Researcher: The target is an NRDE family protein from Verrucomicrobiota, possibly a single domain: MCTASWSAGHGRLSLCFNRDERKDRAAASPPDCRKIDGVRYLSPLDPVGGGTWLSVNEYGLCVFLLNNYEAQAQRTRGAIKARSRGAIPKRLAACPDRSSAVSALRDIGLEEFNPFHVGLADCDGVTVFSWNGVALAESKLERGFLTTSSCRTKEVEAYRAIRYAELNAKGRGLSSETRRLFHLETKNADPAFNPMMLRDESRTHSVAFIEVDGDKATLRYAATIDDTRTLAPASEKVLPVLK

The starting minibinder has 67 residues: DEDDEDMTPEERAFEIALRAALYLYQQGHGASEIIKALASFPGYKSHASEVLKVLKEFMEEEDEDDQ

Predicted structure:
């Protein structure tokens, strides 16, 4: 139930993430500067497991995670795993670069986790891995965008993919302003289809914006106000990037 | 990228539909699901058949590269 989009290259990473979650899930703590294995990083905190879905560290490495609902739907109910997938972006926040994060990801006992997609991003590019409960697969083509839905999965994915492609008509990625508009979009009359999502039991809880360059990583974060699909005032945290 | 700026509206609509179809294919959508999705958008319905033809050629090239 999440949407991510990004542009990377020319010494810069721009990324936006809509966290969609059940309405009865405990509210996340806004982003703060945190530390793991001596490495400083920015992330929100999900109290339901002590992890996160999004991190950016002082090396300029961003890690983001979405649930893999298609793979999850293929599993029996008795196969639900106890470990929170939010441990993964927290653990990988210790890594100095994408290749180290790939190695660390492969060393995690992934069988302990329900299916997911994880993105490893920096100013040079983004690599996406998908865990289906059996195997970890790398994306062969860099996507500027990734979305999931726990309900009407393929229809919602198709709508959001077409909307992204329309906004990315020149194939060069989205500008920061167009990216913001995509993530706030409510153009579909069925609110479950929009990137700014609303359903009876779930909604977009927050929208996060990451900008990374050679000097700093910035994480801007805004919670949605109840079921209004509007944002509360954003907070901003800045982390200097090690040179 | 200069080529994209010279494209007619119809050519741009085809490129948008093809790019969306490639995203959906890589997320595990089948050809019938992709056609149904494109047909639900008036501006892309007329392109669905040719988009699928090109997508099938891309799938054949991808299979060869994977071998």

Where do they meet?

Modeller: The binder's first two helices and nearby loops face the target's helix spanning K154 to E166, the strand F145 to T147, and adjacent loops. All structures and binding effects here are computed, not measured.

Researcher: The first trial is A20S/E33R. Binder A20, in helix 1, touches target I162, while E33, in helix 2, forms a salt bridge with target K154. What happens to predicted affinity?

Modeller: It falls. S20 still touches target I162, and R33 meets K154 without the bridge. Either a hydroxyl against a hydrophobic residue or the pairing of positive charges could be responsible.

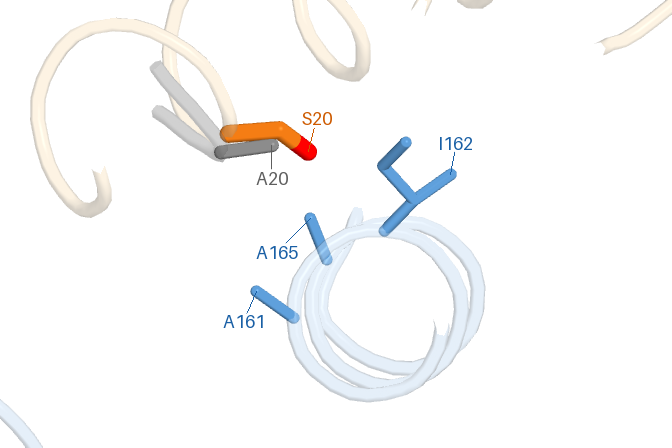
A20S beside target A161, I162 and A165, with the old side chain gray, the new orange and target residues blue. Dashes in these pictures mark polar contacts in a single prediction; a bond that most other predictions lack is treated as absent in the text.

Researcher: Take R19K/E33R/F41E. In helix 1, R19 hydrogen-bonds to the backbone of target N168; loop residue F41 rests on target Y159 and I162. Is this a poorer binder than the parent, our best design so far?

Modeller: Yes, predicted to be much poorer. K19 bonds to target A169's backbone instead, R33 again lacks the bridge, and E41 makes no lasting contact. Losing the aromatic ring plausibly contributes.

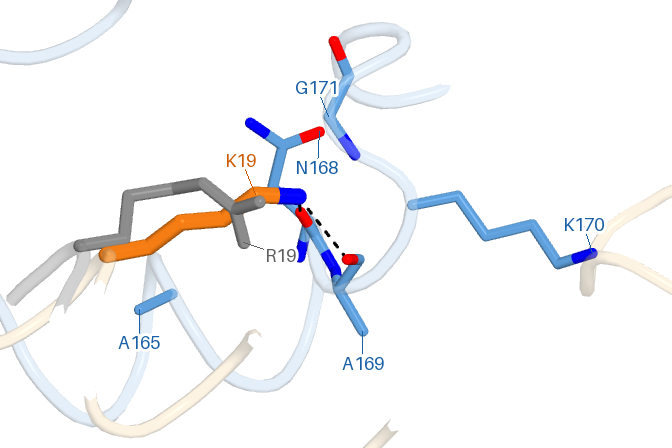
R19K near target N168, A169 and K170.

Researcher: Would you expect E33V alone, at that salt bridge, to help engagement?

Modeller: No, modelled engagement seems unaffected. V33 still leans on target K154, so the bridge looks dispensable.

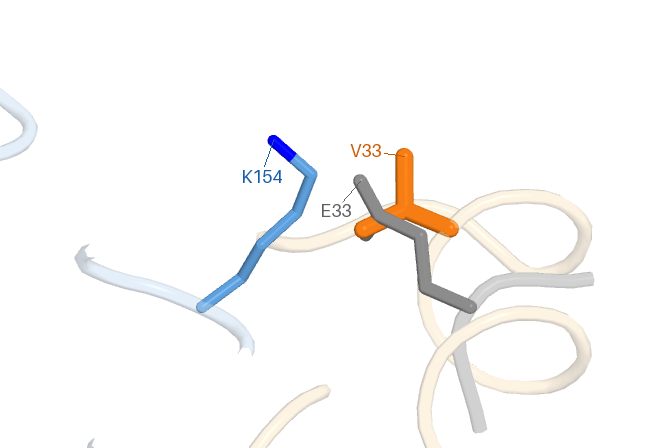
E33V beside target K154.

Researcher: In helix 1, I16 lies against target A165, E166 and A169; in helix 2, A37 grazes target A158 and I162. What does I16A/A37V do?

Modeller: It lowers predicted affinity. V37 settles on target A158, but A16 no longer reaches A169. Alanine may underfill the space, though either mutation could be at fault.

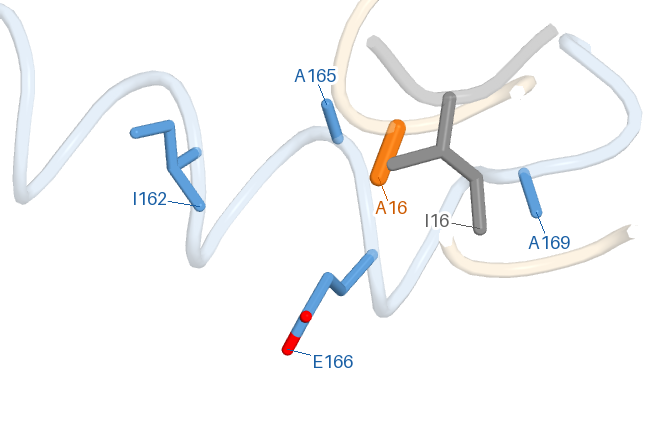
I16A facing target A165, E166 and A169.

Researcher: Binder R12 touches target A169, A20 touches I162, and loop residue Y44 contacts I162 and hydrogen-bonds to E166. Is R12G/A20I/Y44I a poorer binder?

Modeller: Yes, far poorer in the prediction, with no reliable bound arrangement. Glycine could loosen helix 1, I20 could crowd the interface, and I44 lacks tyrosine's hydroxyl.

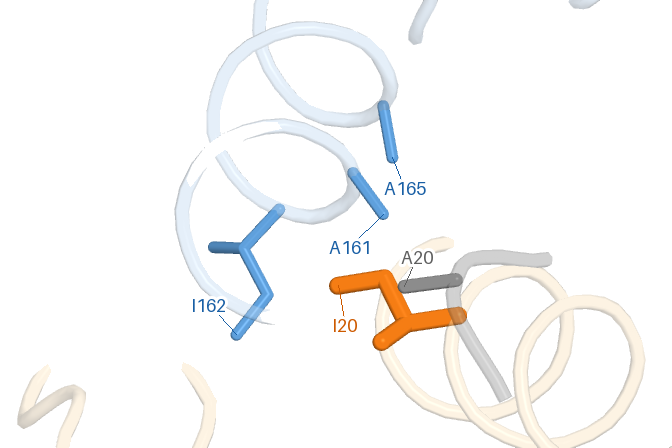
A20I with target A161, I162 and A165.

Researcher: Would I16T/R19S help? Both face the far end of the target helix, around A165 to A169.

Modeller: No, predicted binding holds steady. T16 keeps target A165 and E166, while S19 only brushes R143 and A165. Threonine branches close to the backbone like isoleucine, which may preserve the fit.

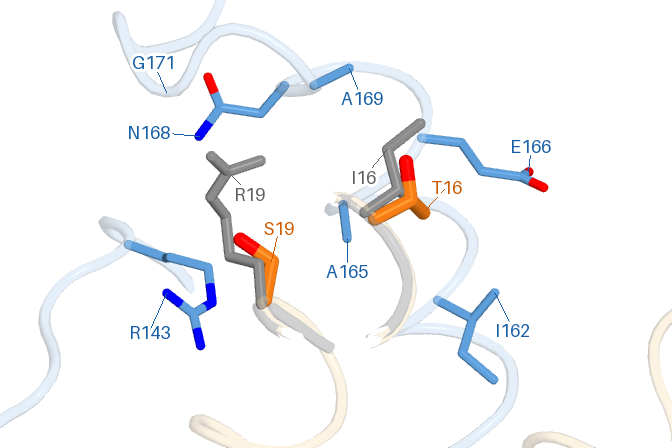
I16T/R19S near target A165, E166 and N168.

Researcher: Next, I16L/Q26E pairs that isoleucine with helix 1's Q26, which contacts target L141. What does affinity do?

Modeller: It is predicted to drop sharply. L16 keeps the same neighbours, and E26 gains hydrogen bonds and a salt bridge with target R143. Binder D1 loses its bridge to target R172, but that also happened in neutral trials. The contacts leave this drop unexplained.

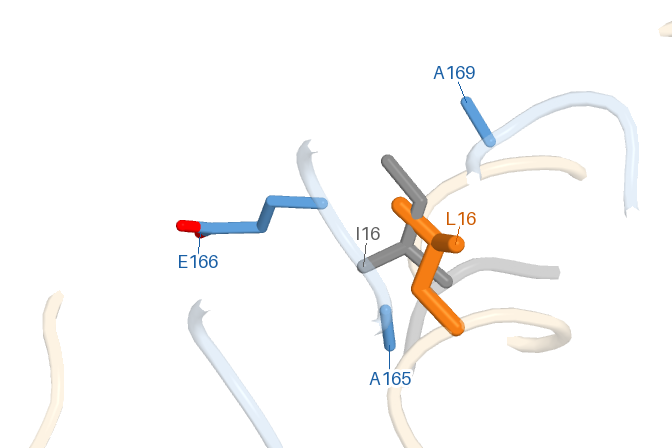
I16L against target A165, E166 and A169.

Researcher: E5, in the binder's opening loop, skims target K170 and R172, and I16 touches E166. Is E5A/I16E poorer than the parent?

Modeller: Yes, the model makes it much poorer. A5 drifts out of contact, E16 lies against target E166, and binder Y44 loses its bond to that residue. Repulsion between the glutamates is a likely cause.

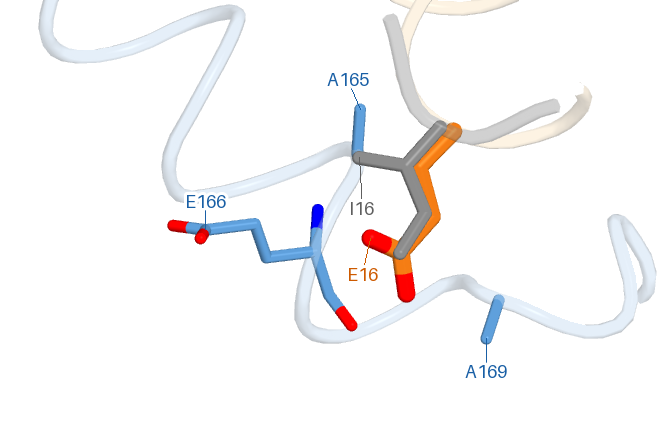
I16E against target A165, E166 and A169.

Researcher: Would you expect R19H/A20D to help, at the positions meeting target N168 and I162?

Modeller: No, it should hinder engagement severely, and no convincing complex emerges. Burying aspartate against target I162 would be costly, although H19 may share the blame.

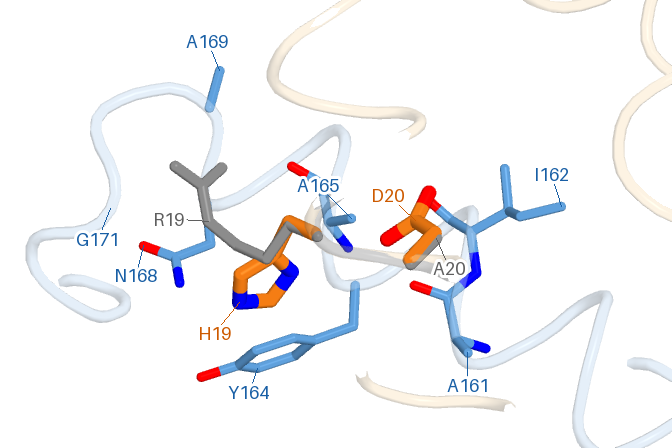
R19H/A20D laid onto the earlier design's pose, near target I162, A165 and N168.

Researcher: What does E5R do, reversing the charge that skims target K170 and R172?

Modeller: Nothing meaningful to predicted affinity. R5 makes no persistent contact, suggesting this position contributes little.

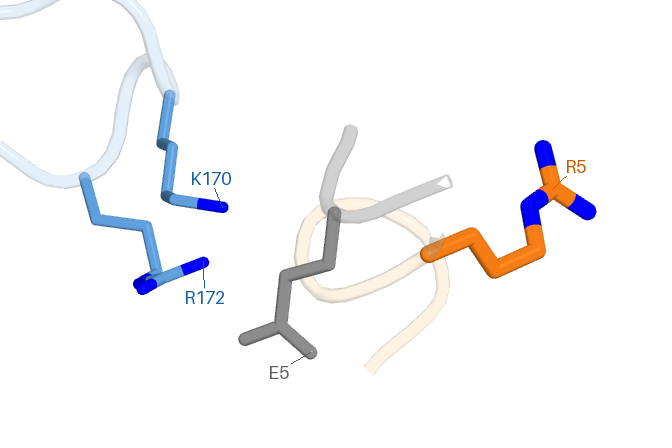
E5R with target K170 and R172.

Researcher: R19Q changes only the residue bonded to target N168's backbone. Is it a poorer binder?

Modeller: No, it is predicted to bind better, and becomes the parent. Q19 keeps that bond, adds another to target N168 and nestles against A165. A shorter, neutral amide, able to donate and accept hydrogen bonds, seems to suit this spot.

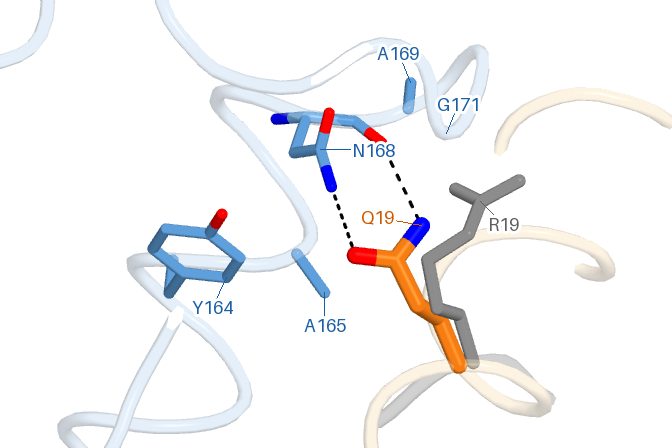
R19Q near target A165 and N168.

Researcher: Now Y23L/Q26E/A37Q. In helix 1, Y23 contacts target R143, F145, L146 and A161 and bonds to T147's backbone. Q26 touches target L141, and A37 grazes A158 and I162. Would these help?

Modeller: Yes, they should, and all three carry forward. L23 fits among target R143, F145, A161 and Y164. E26 bridges to target R143 and bonds to the loop backbone, despite nearby negative E142, and Q37 reaches E155 and A158. Credit cannot be divided, but Q26E's presence here casts suspicion on I16L for the earlier drop.

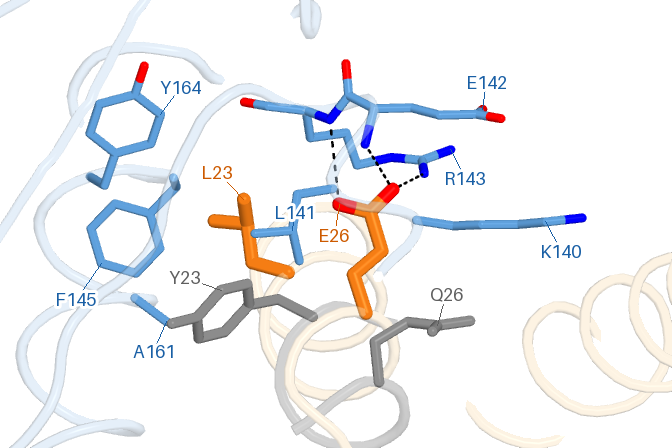
Y23L/Q26E among target E142, R143, F145 and Y164.

Researcher: In the loop between helices 1 and 2, H29 touches target K154 and hydrogen-bonds to E157. F41 covers target Y159 and I162. What does H29M/F41Y do?

Modeller: It raises predicted affinity, giving a new parent. M29 retains only target K154, and Y41 only I162. With contacts lost, the gain has no evident explanation.

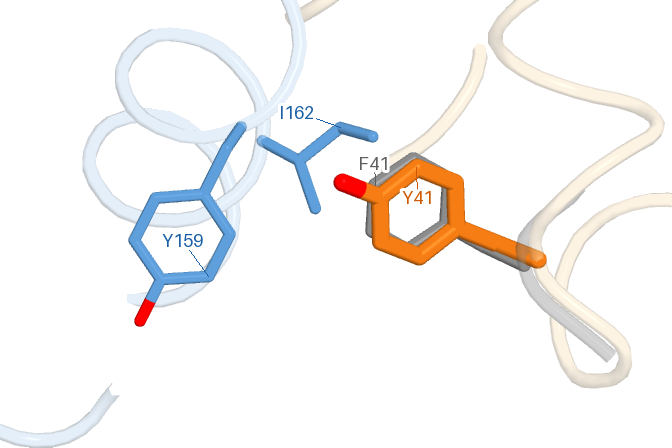
F41Y beside target Y159 and I162.

Researcher: L22, in helix 1, leans on target R143. Is L22Q a poorer binder?

Modeller: No, a predicted equivalent, so the parent stays. Q22 keeps the contact and adds a hydrogen bond, which may merely replace bonds to water.

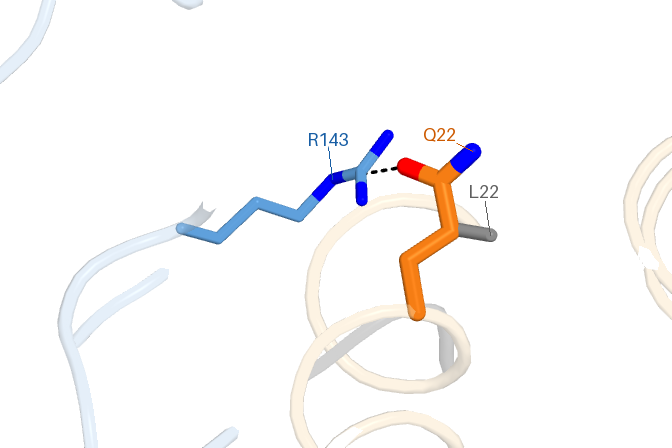
L22Q beside target R143.

Researcher: Would L22Q/S32D/E62K help? Neither S32 in helix 2 nor E62 in helix 3 regularly touches the target.

Modeller: No, computed engagement is about unchanged. Q22 again bonds to target R143, D32 stays clear, and K62 just brushes K140 and E142. Both additions appear peripheral.

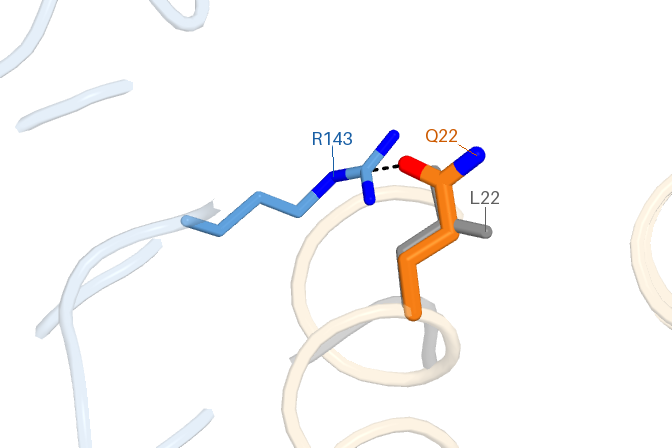
L22Q with target R143.

Researcher: What does D1S/T8N do? In the current parent, neither opening-loop residue holds on to the target.

Modeller: Predicted affinity stays level. The replacements make no stable contact either, which probably explains it.

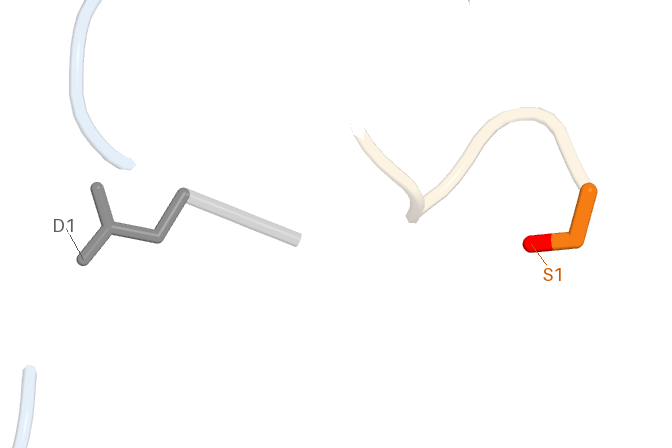
D1S with the old binder laid onto the new pose and no target residue close enough to draw.

Researcher: Consider D3S/I16L/L22E. Binder D3 has no lasting contact, I16 meets target A165, E166 and A169, and L22 meets R143. Is this poorer?

Modeller: Yes, predicted to be far poorer. S3 stays unengaged and E22 bridges to target R143, but L16 loses A165, and binder R12 and Y44 lose contacts with E166. Both I16L variants fared badly, hinting that leucine's shape fits poorly, though it was never tested alone.

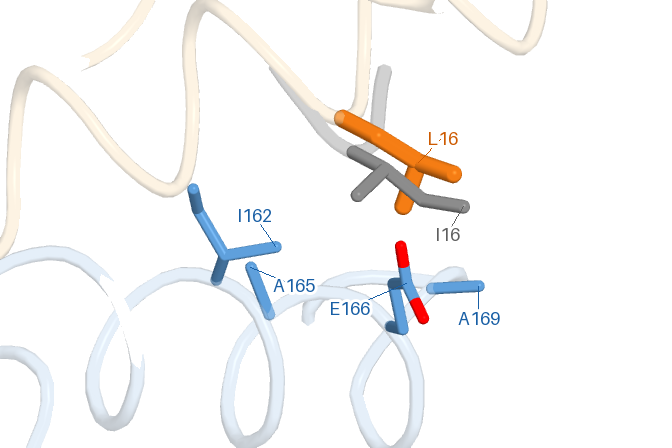
I16L near target A165, E166 and A169.

Researcher: Which design comes out best overall?

Modeller: The one carrying R19Q/Y23L/Q26E/H29M/A37Q/F41Y, predicted to bind far better than the start: DEDDEDMTPEERAFEIALQAALLLYEQGMGASEIIKQLASYPGYKSHASEVLKVLKEFMEEEDEDDQ

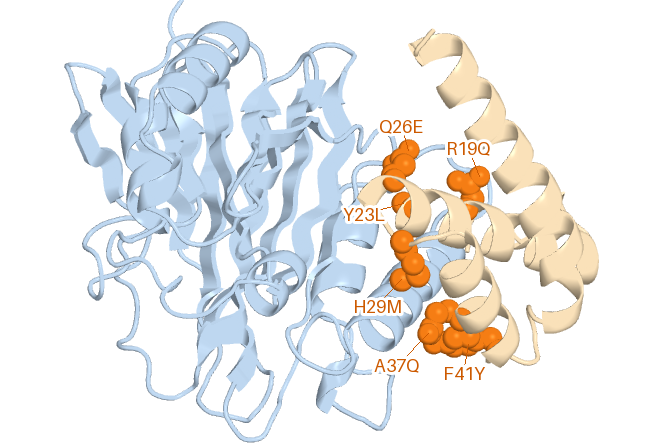
The final complex, with the target pale blue, the binder pale orange and changed side chains as orange spheres.

Researcher: So what does this target want?

Modeller: The predictions favor a largely nonpolar face against its helix, with isoleucine at binder position 16, alanine at 20, and L24, L38 and aromatics at 41 and 44 around target A158 to E166. The best design also has leucine at 23 beside target F145, glutamate at 26 pairing with R143, methionine at 29 and glutamine at 37, all gained in combinations. Glutamine at 19 is the only isolated improvement, although its contacts fade in the final model.

Positions 5 and 33 tolerate some change, as do 22 with glutamine and 16 with threonine. Judging from combined mutations, avoid leucine, glutamate and perhaps alanine at 16, polar or bulky residues at 20, arginine at 33 and glutamate at 41. An added salt bridge alone is no assurance of better predicted binding.